Engineer: An arginine sits on a loop beside the strands that form this site on our target, a YjbF family lipoprotein. The partner is a 74-residue minibinder.

The target sequence is: MLMLAGCGTVMQTSVDFVRTAVAGKEDLSEAATKVAALPYASLLMDDGQYRAVMVLGNDDEGRLSWHSRQAVVFLCEGGVLCGTHGLRAGLDDARIEGDNPFTDLRTVGEAGITVSRRYDWRSGYRYGVPVTGQLRRVGQETVADPLGRSRSLARYEERLEGPGVEGTNTYWVDPATGVLWKSRQLAAPDVYLEISLIKPYRRRSQ

The starting binder is: DEEKIIKKAKRILKKNGIKDPELGYLVKLADKKYSLSFTFVEDDKEKFGFIVIPYDEDDPDSDGPFIIYYIDVN

Here is the predicted structure of the unmutated complex.
């Protein structure tokens, strides 16, 4: 029988969740290896100034919060970046309007589709910013994850255009499983997060 | 209500054996659900964590599920 005071869960581990890395100079593979041994989902996040191994802390109806010592990153349905806290990019919300192709990127071919987005950025107080994405499959390539494991992944690119917005998101999907192992997603104008899964989240279904 | 959310988080941490935590940032995760980062010292080692708690401004003393994570930082 599990006895939890206040209907909560306490987890303890000896893992360095956050090692501050100078961009591109430190190998976080040891931290990623230790975190991967835990029974919880994890990822490596890099915003160009701050790199951290992050652990899943909450699932609010598919809106996942990933936590490090300094920051929280929110990933919504399909692994779509939808919020940040504690990073140089101040993203309050990001929404896909209409059908969300990221629930299964494998349905998107080389001809591509249009994605309609809205962004709410704290930086510059820019809210409701419409952004159009031209999303298509561009190829397949070998990608190493933070543990040094290599996978053949399908690469997708989303060309973004909007008021004050121009850039490209990139997504790497396992064509056999549909798992989004890696992505590079716009978090604020001219700021991207690179997100690499270490251990995927698997919701238990009944 | 930030002060009340912090007070609730500290109470839960203390009840679960984490004494005198230094709180960091507070983040709203969802309706009536918040996360706070914290550090504390145990056995002369600094530890870092975060807590996810329920908080309802209309019922601030309500119980609900919570989660505490913490690790050694060195």
């Amino acid at each position: 029988m599990l006895m939890l005071a206040g209907c909560g869960t306490v987890m303890q581990t000896s893992v360095d969740f956050v090692r501050t890395a100078v961009a591109g100079k430190e190998d976080l593979s040891e931290a990623a290896t230790k975190v991967a041994a835990l029974p919880y989902a994890s990822l490596l996040m890099d915003d160009g100034q701050y790199r951290a191994v992050m652990v899943l802390g909450n699932d609010d109806e598919g809106r996942l919060s990933w936590h490090s010592r300094q920051a929280v990153v929110f990933l919504c349905e399909g692994g779509v970046l939808c919020g940040t806290h504690g990073l140089r990019a101040g993203l309050d919300d990001a929404r896909i309007e209409g059908d969300n192709p990221f629930t299964d990127l494998r349905t998107v071919g080389e001809a591509g589709i249009t994605v309609s987005r809205r962004y709410d950025w704290r930086s510059g107080y820019r809210y409701g910013v419409p952004v159009t994405g031209q999303l298509r499959r561009v190829g397949q390539e070998t990608v190493a994850d933070p543990l040094g494991r290599s996978r053949s992944l399908a690469r997708y690119e989303e060309r973004l255009e909007g008021p004050g917005v121009e850039g490209t998101n990139t997504y790497w999907v396992d064509p056999a499983t549909g798992v989004l192992w890696k992505s590079r997603q716009l978090a604020a104008p001219d700021v991207y997060l690179e997100i690499s899964l270490i251990k995927p989240y698997r919701r238990r279904s009944q | 209500d930030e002060e009340k959310i912090i007070k609730k988080a500290k109470r839960i941490l203390k009840k679960n054996g984490i004494k005198d935590p230094e709180l960091g940032y507070l983040v709203k995760l969802a309706d009536k659900k918040y996360s706070l980062s914290f550090t504390f010292v145990e056995d002369d080692k600094e530890k870092f964590g975060f807590i996810v708690i329920p908080y309802d401004e209309d019922d601030p003393d309500s119980d609900g599920p919570f989660i505490i994570y913490y690790i050694d930082v060195n």

Analyst: All structures and binding outcomes here are predictions from modelled complexes, not measurements. Each candidate is built on and compared with the reference, the best design so far.

Engineer: Does V52L, on binder strand 3, make the association less stable?

Analyst: Yes, it is predicted to be far less stable, so V52 stays. The valine only grazes target G57 and N58, and with leucine no reliable pose emerges. There may be no room for a longer side chain against that target strand.

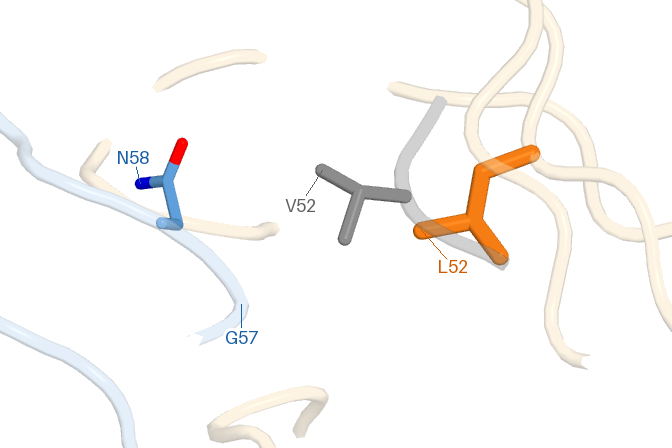
V52L is overlaid on the reference pose near target G57 and N58, with the old side chain gray, the new one orange and target residues blue. These views use one predicted model apiece and draw its polar contacts as dashes; the discussion ignores those that don't recur across predictions.

Engineer: I only have budget for candidates that improve binding. Does F50Y qualify?

Analyst: It doesn't; predicted binding goes down, and F50 stays. This strand 3 ring lies against target G57 and H67, while the tyrosine candidate has no dependable pose. Glycine leaves a flat surface for a ring, where an added hydroxyl may be buried without a partner.

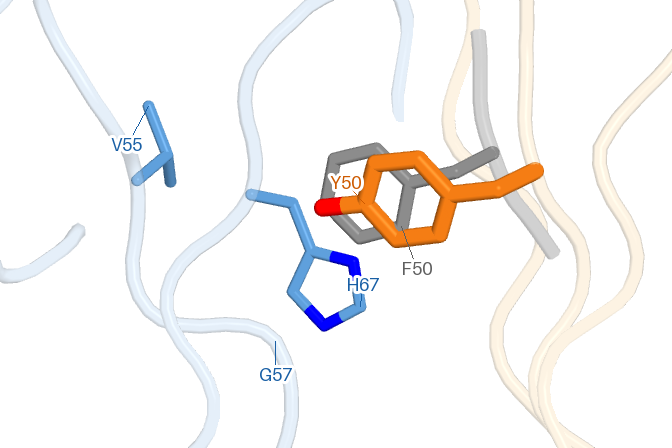
F50Y is shown with target V55, G57 and H67.

Engineer: Is the Y70T candidate a better binder than the reference?

Analyst: Yes, it is predicted to be better and becomes the reference. On strand 4, Y70 makes backbone hydrogen bonds with target M11 and T13 and also bonds to Q12; threonine only brushes them. Binder Y69 gains a hydrogen bond to the target G57 backbone, while strand 4 loses some packing. The strand may settle more favorably, but these contacts don't fully explain the gain.

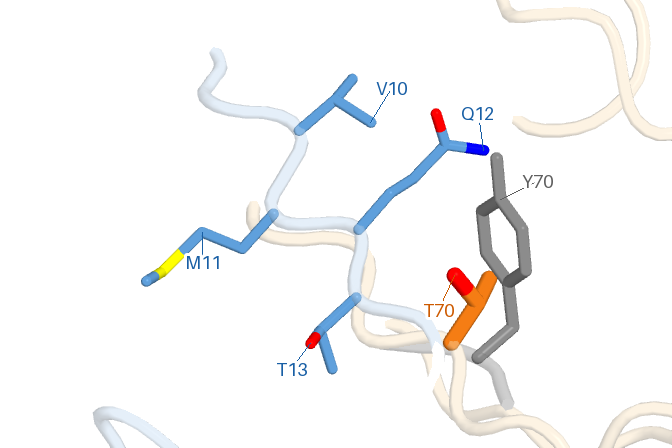
Y70T is shown with target V10, M11, Q12 and T13.

Engineer: Give me a call on E46D: keep, cut, or indifferent?

Analyst: Cut; predicted binding worsens sharply. E46, on strand 3, forms a salt bridge with target R69, that loop arginine. Aspartate keeps the charge but gives no trustworthy pose. Being one carbon shorter, it may not reach from here.

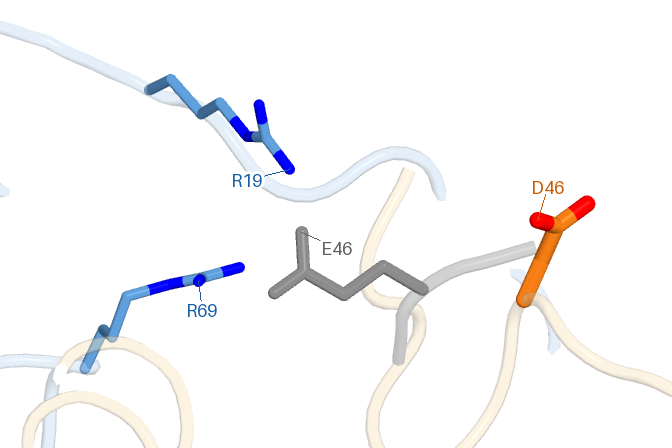
E46D is overlaid on the reference pose near target R19 and R69.

Engineer: Relative to the reference, is N74E tighter or looser?

Analyst: Neither; predicted affinity is about the same, so N74 stays. This terminal residue skims target D16. Glutamate rests against D16, bringing like charges close, and binder I71 gains contact with target V15. Added packing and repulsion may cancel.

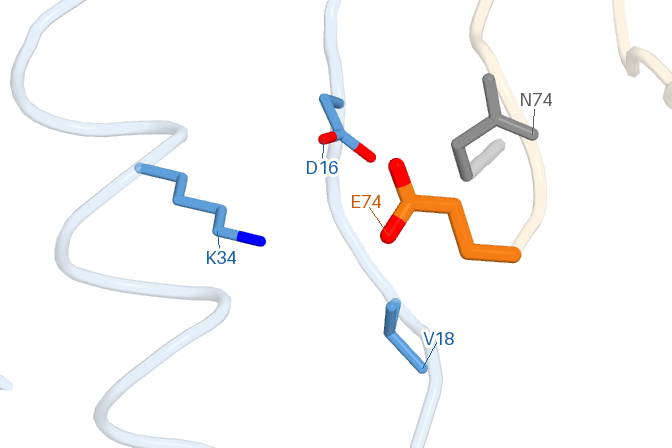
N74E is shown with target D16, V18 and K34.

Engineer: Does V27Y destabilize the association?

Analyst: Yes, the modelled association is much less stable, and V27 stays. On strand 1, valine nestles against target F74 and H85; with tyrosine the binder cannot be placed reliably. Those rings probably leave space for only a compact hydrophobic group.

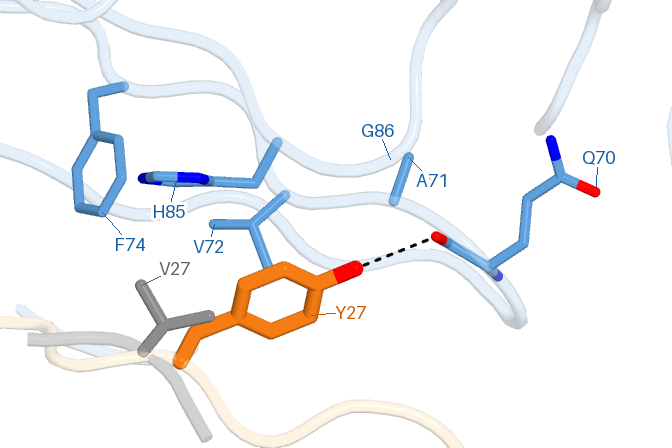
V27Y is shown with target residues including V72, F74 and H85.

Engineer: Does L29W earn a place in my budget?

Analyst: No; predicted binding falls steeply, so L29 stays. This strand 1 leucine fits against target N58 and F74, and tryptophan leaves no convincing pose. Its rigid double ring is probably too bulky for the spot.

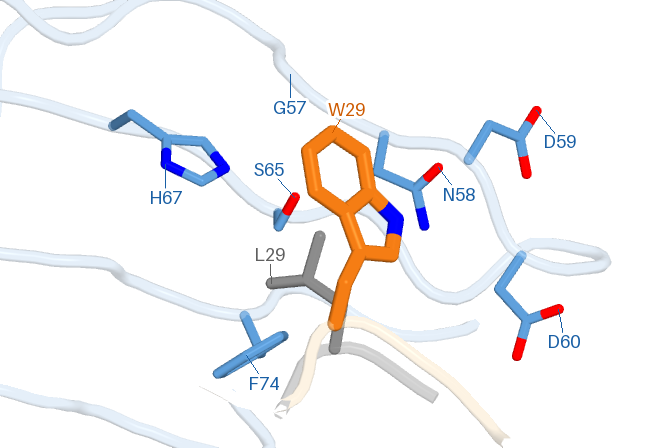
L29W is overlaid on the reference pose among target residues including N58, H67 and F74.

Engineer: Is the Y25F version a better binder?

Analyst: No, they're predicted to be on par, and Y25 stays. On strand 1, tyrosine hydrogen-bonds to the backbone of target S68 and A71. Phenylalanine loses those bonds and the R69 contact but still lies against target Q70, A71, V72 and H85, while binder L29 picks up target H67. The ring seems to matter more than the hydroxyl.

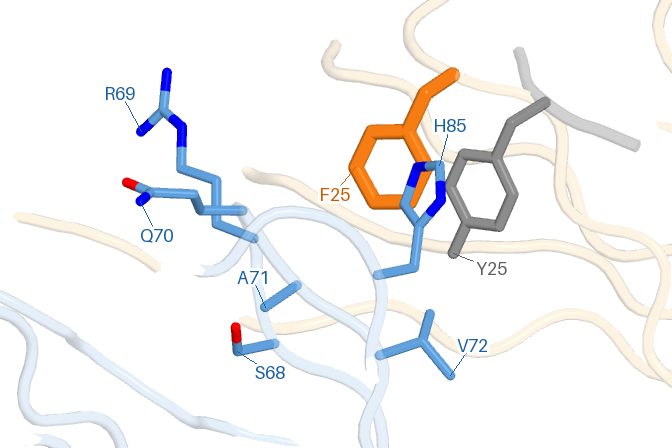
Y25F is shown with target S68 through V72 and H85.

Engineer: What's the call on L29N?

Analyst: Cut; computed binding is far worse. Leucine's fit against target N58 and F74 gives way to an uncertain pose. Asparagine is similar in size but polar, a poor partner for a phenyl ring. Together with L29W, this suggests the position needs both moderate size and hydrophobicity.

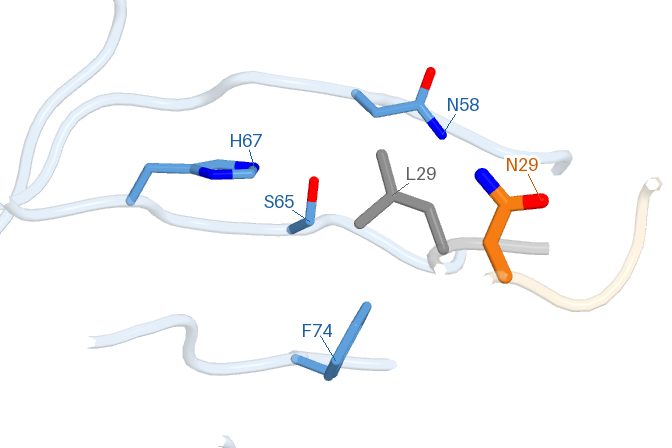
L29N is overlaid on the reference pose near target N58, S65, H67 and F74.

Engineer: Is F48W a tighter or a looser binder?

Analyst: Much tighter in the prediction, so it becomes the reference. On strand 3, phenylalanine contacts target F17, S68 and R69; tryptophan keeps S68 and R69. Binder Y25 also trades its hydrogen bond to target A71 for one to H67. The broader, electron-rich ring plausibly makes a better surface for the positive arginine.

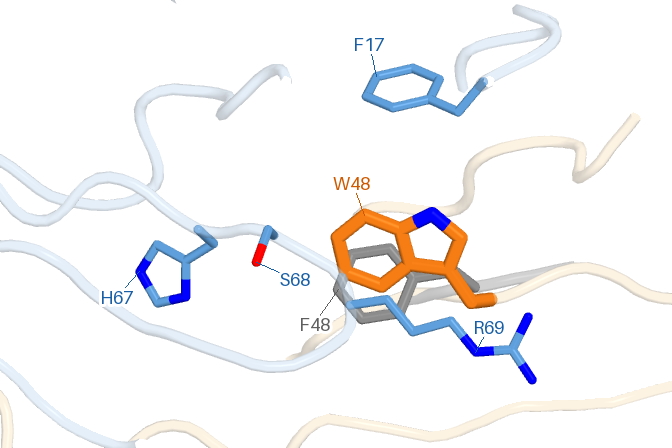
F48W is shown with target F17, H67, S68 and R69.

Engineer: Do A30N, W48F and Y69F together make the association less stable?

Analyst: Yes, predicted stability drops greatly, and none is carried forward. On strand 1, N30 keeps alanine's contact with target D60 and adds a hydrogen bond. F48 still meets target S68 and R69. F69, lacking the hydroxyl, loses the bond to target G57 and lies on V55 instead. Undoing the favorable tryptophan probably contributes, but the other two mutations can't be judged separately.

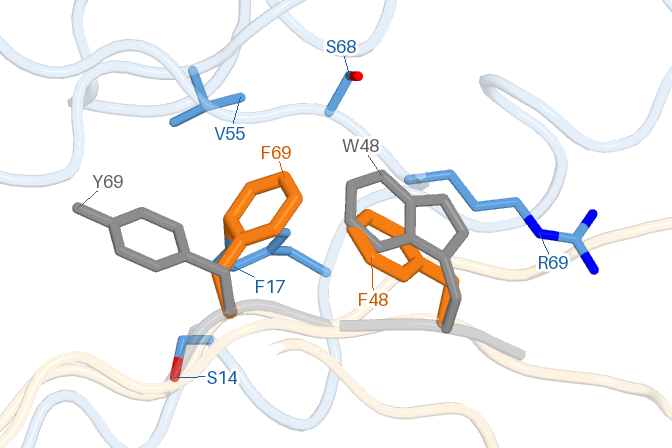
Y69F and W48F are shown with target S14, F17, V55, S68 and R69, with the old binder laid onto the new pose.

Engineer: Does the combination of S37T, D63G and F66H qualify for the budget?

Analyst: It doesn't; expected binding goes far down, and the reference stands. Binder position 37, on strand 2, grazes target R69 either way, and loop position 63 has no lasting contact in either form. On strand 4, H66 loses phenylalanine's light touch on target T9 and V10. The pose shifts, with binder Y25 losing its bond to target H67 and binder Y69 reaching target Y40. These contacts single out no culprit.

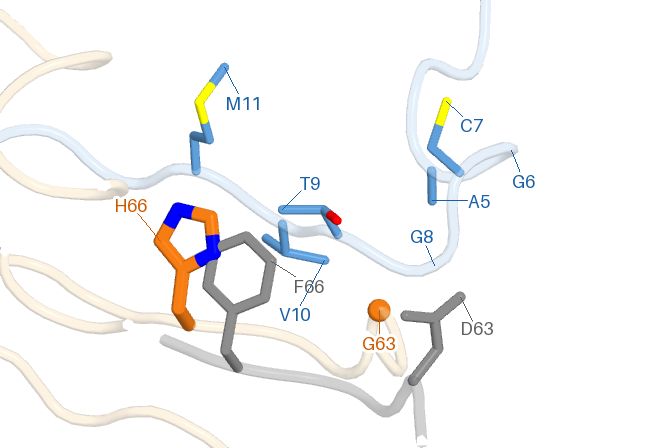
F66H and D63G are shown with target A5 through M11.

Engineer: Is T39D a better binder than the reference?

Analyst: No, it is predicted to be much poorer, so the reference is unchanged. On strand 2, threonine hardly reaches target R69, whereas aspartate forms a salt bridge with it. But the pose moves, breaking hydrogen bonds from binder K33 to target N58 and from binder Y69 to target G57. The bridge may cost more elsewhere than it brings.

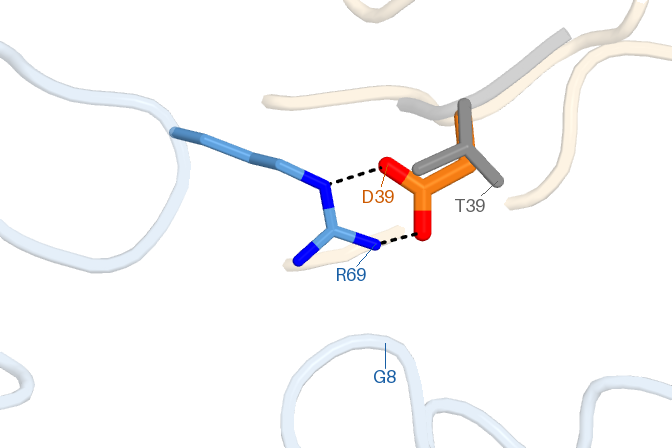
T39D is shown with target G8 and R69, with the old binder laid onto the new pose.

Engineer: Keep, cut, or indifferent on T39D with I67N and I71F?

Analyst: Keep; predicted binding improves, and all three enter the reference. D39 bridges to target R69 as binder E46 lets go. On strand 4, position 67 moves its faint contact from target M11 to Q12, and F71 rests on target V55, where isoleucine has no steady partner. Binder Y69 leaves target G57 for Y40, and binder V73 meets target R69. Since T39D alone does badly, one or both companions presumably make the difference. The new hydrophobic contact at F71 is a plausible reason, but no candidate isolates it.

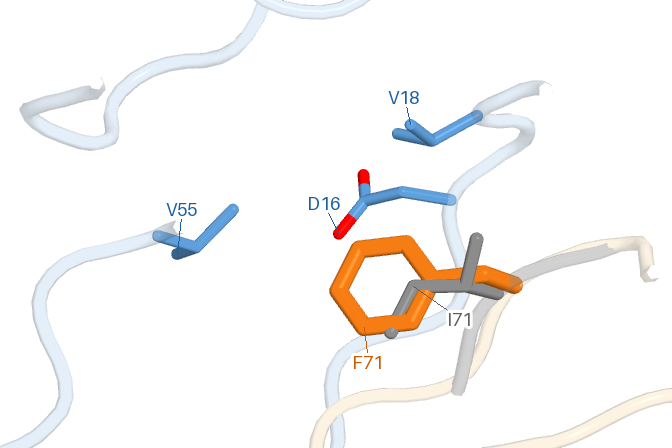
I71F is shown with target D16, V18 and V55, with the old binder laid onto the new pose.

Engineer: Is P65M tighter or looser?

Analyst: Neither; computed affinity roughly matches the reference, and P65 stays. This strand 4 proline has no persistent target contact. Methionine brushes target C7 and G8, and binder F50 gains target V55, apparently too little to matter.

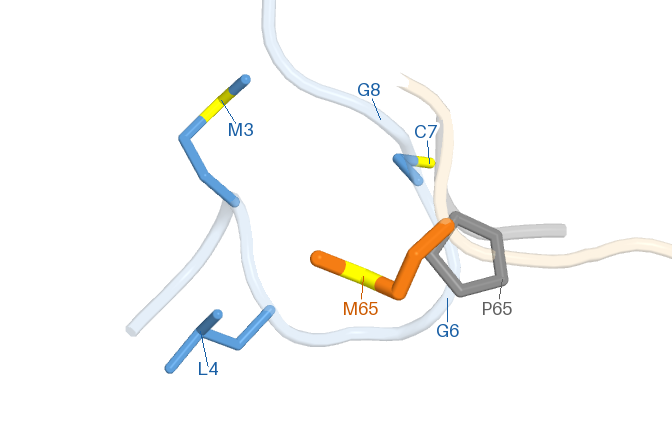
P65M is shown near target residues including C7 and G8, with the old binder laid onto the new pose.

Engineer: Does I68T make the complex less stable?

Analyst: Yes, far less stable as modelled, so I68 stays. Isoleucine only skims target T13 and S14; threonine holds no steady contact, and the binder adopts a different pose. Such light contacts don't explain the loss. The hydrophobic side chain may help hold binder strand 4 in place.

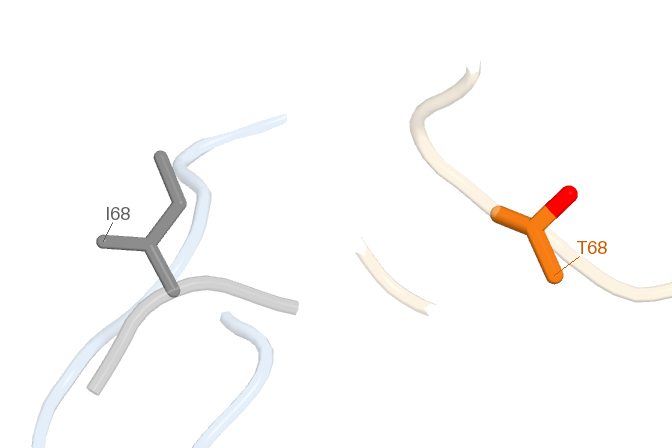
I68T is shown with the old binder laid onto the new pose and no target residue close enough to draw.

Engineer: Does N74G qualify for the budget?

Analyst: It doesn't; predicted binding is flat, and N74 stays. Asparagine grazes target R19 in this reference, and glycine grazes D16. As with N74E, the terminal side chain appears to matter little.

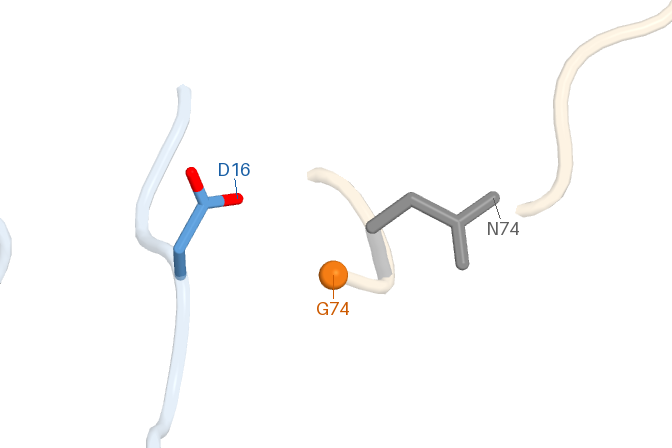
N74G is shown with target D16, with the old binder laid onto the new pose.

Engineer: Is the F50R version a better binder?

Analyst: No, it is predicted to be far poorer, so F50 stays. Arginine keeps contact with target H67 and hydrogen-bonds to the S68 backbone, but gives up G57. The pose shifts, and binder Y25 loses its bond to target H67 and its packing against A71 and V72. As with tyrosine, a polar group seems ill suited to this patch.

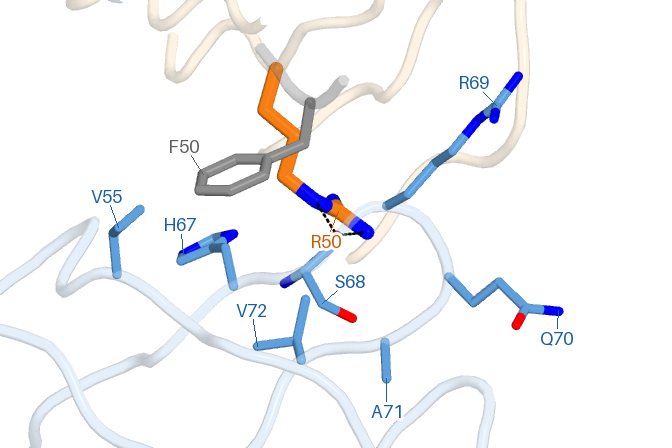
F50R is shown with target V55 and H67 through V72.

Engineer: Which design is best overall?

Analyst: The one carrying T39D, F48W, I67N, Y70T and I71F. It is predicted to bind far better than the start, with a confidently modelled interface.

Its sequence is: DEEKIIKKAKRILKKNGIKDPELGYLVKLADKKYSLSFDFVEDDKEKWGFIVIPYDEDDPDSDGPFNIYTFDVN

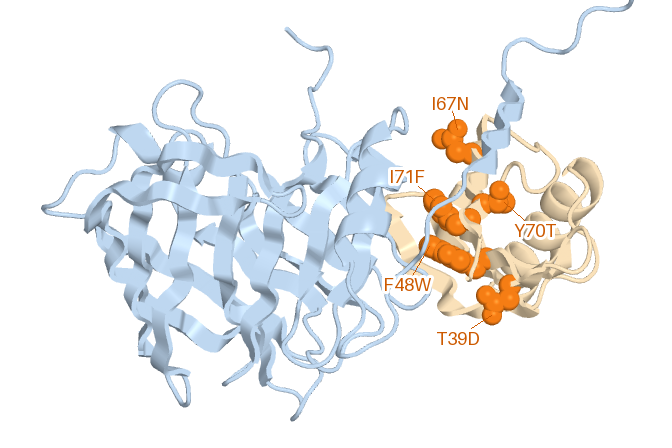
The final complex is shown with the target pale blue, the binder pale orange and side chains that differ from the start as orange spheres.

Engineer: So what does this target want from a binder?

Analyst: The predictions favor closely fitted hydrophobic side chains across the binder's sheet. On strand 1, that means a ring at 25 against target V72 and H85, a compact valine at 27 against F74 and H85, and leucine at 29 against N58, H67 and F74. On strand 3, they favor phenylalanine at 50 over target G57 and H67, and tryptophan at 48 against T20, S68 and R69.

They also favor an acid that reaches target R69, either binder E46 or, in company with N67 and F71, D39. Strand 4 does best with I68 retained and threonine at 70, whose backbone pairs with target D16 in the final model, while binder Y69 and F71 cover target Y40 and V55.

They disfavor extra bulk at binder positions 27, 29 and 52, polar replacements at 29, 50 and 68, and a shortened acid at 46. The mutations at 65 and 74 make little difference. A new hydrogen bond or salt bridge is not enough for better predicted binding when it displaces the contacts around it.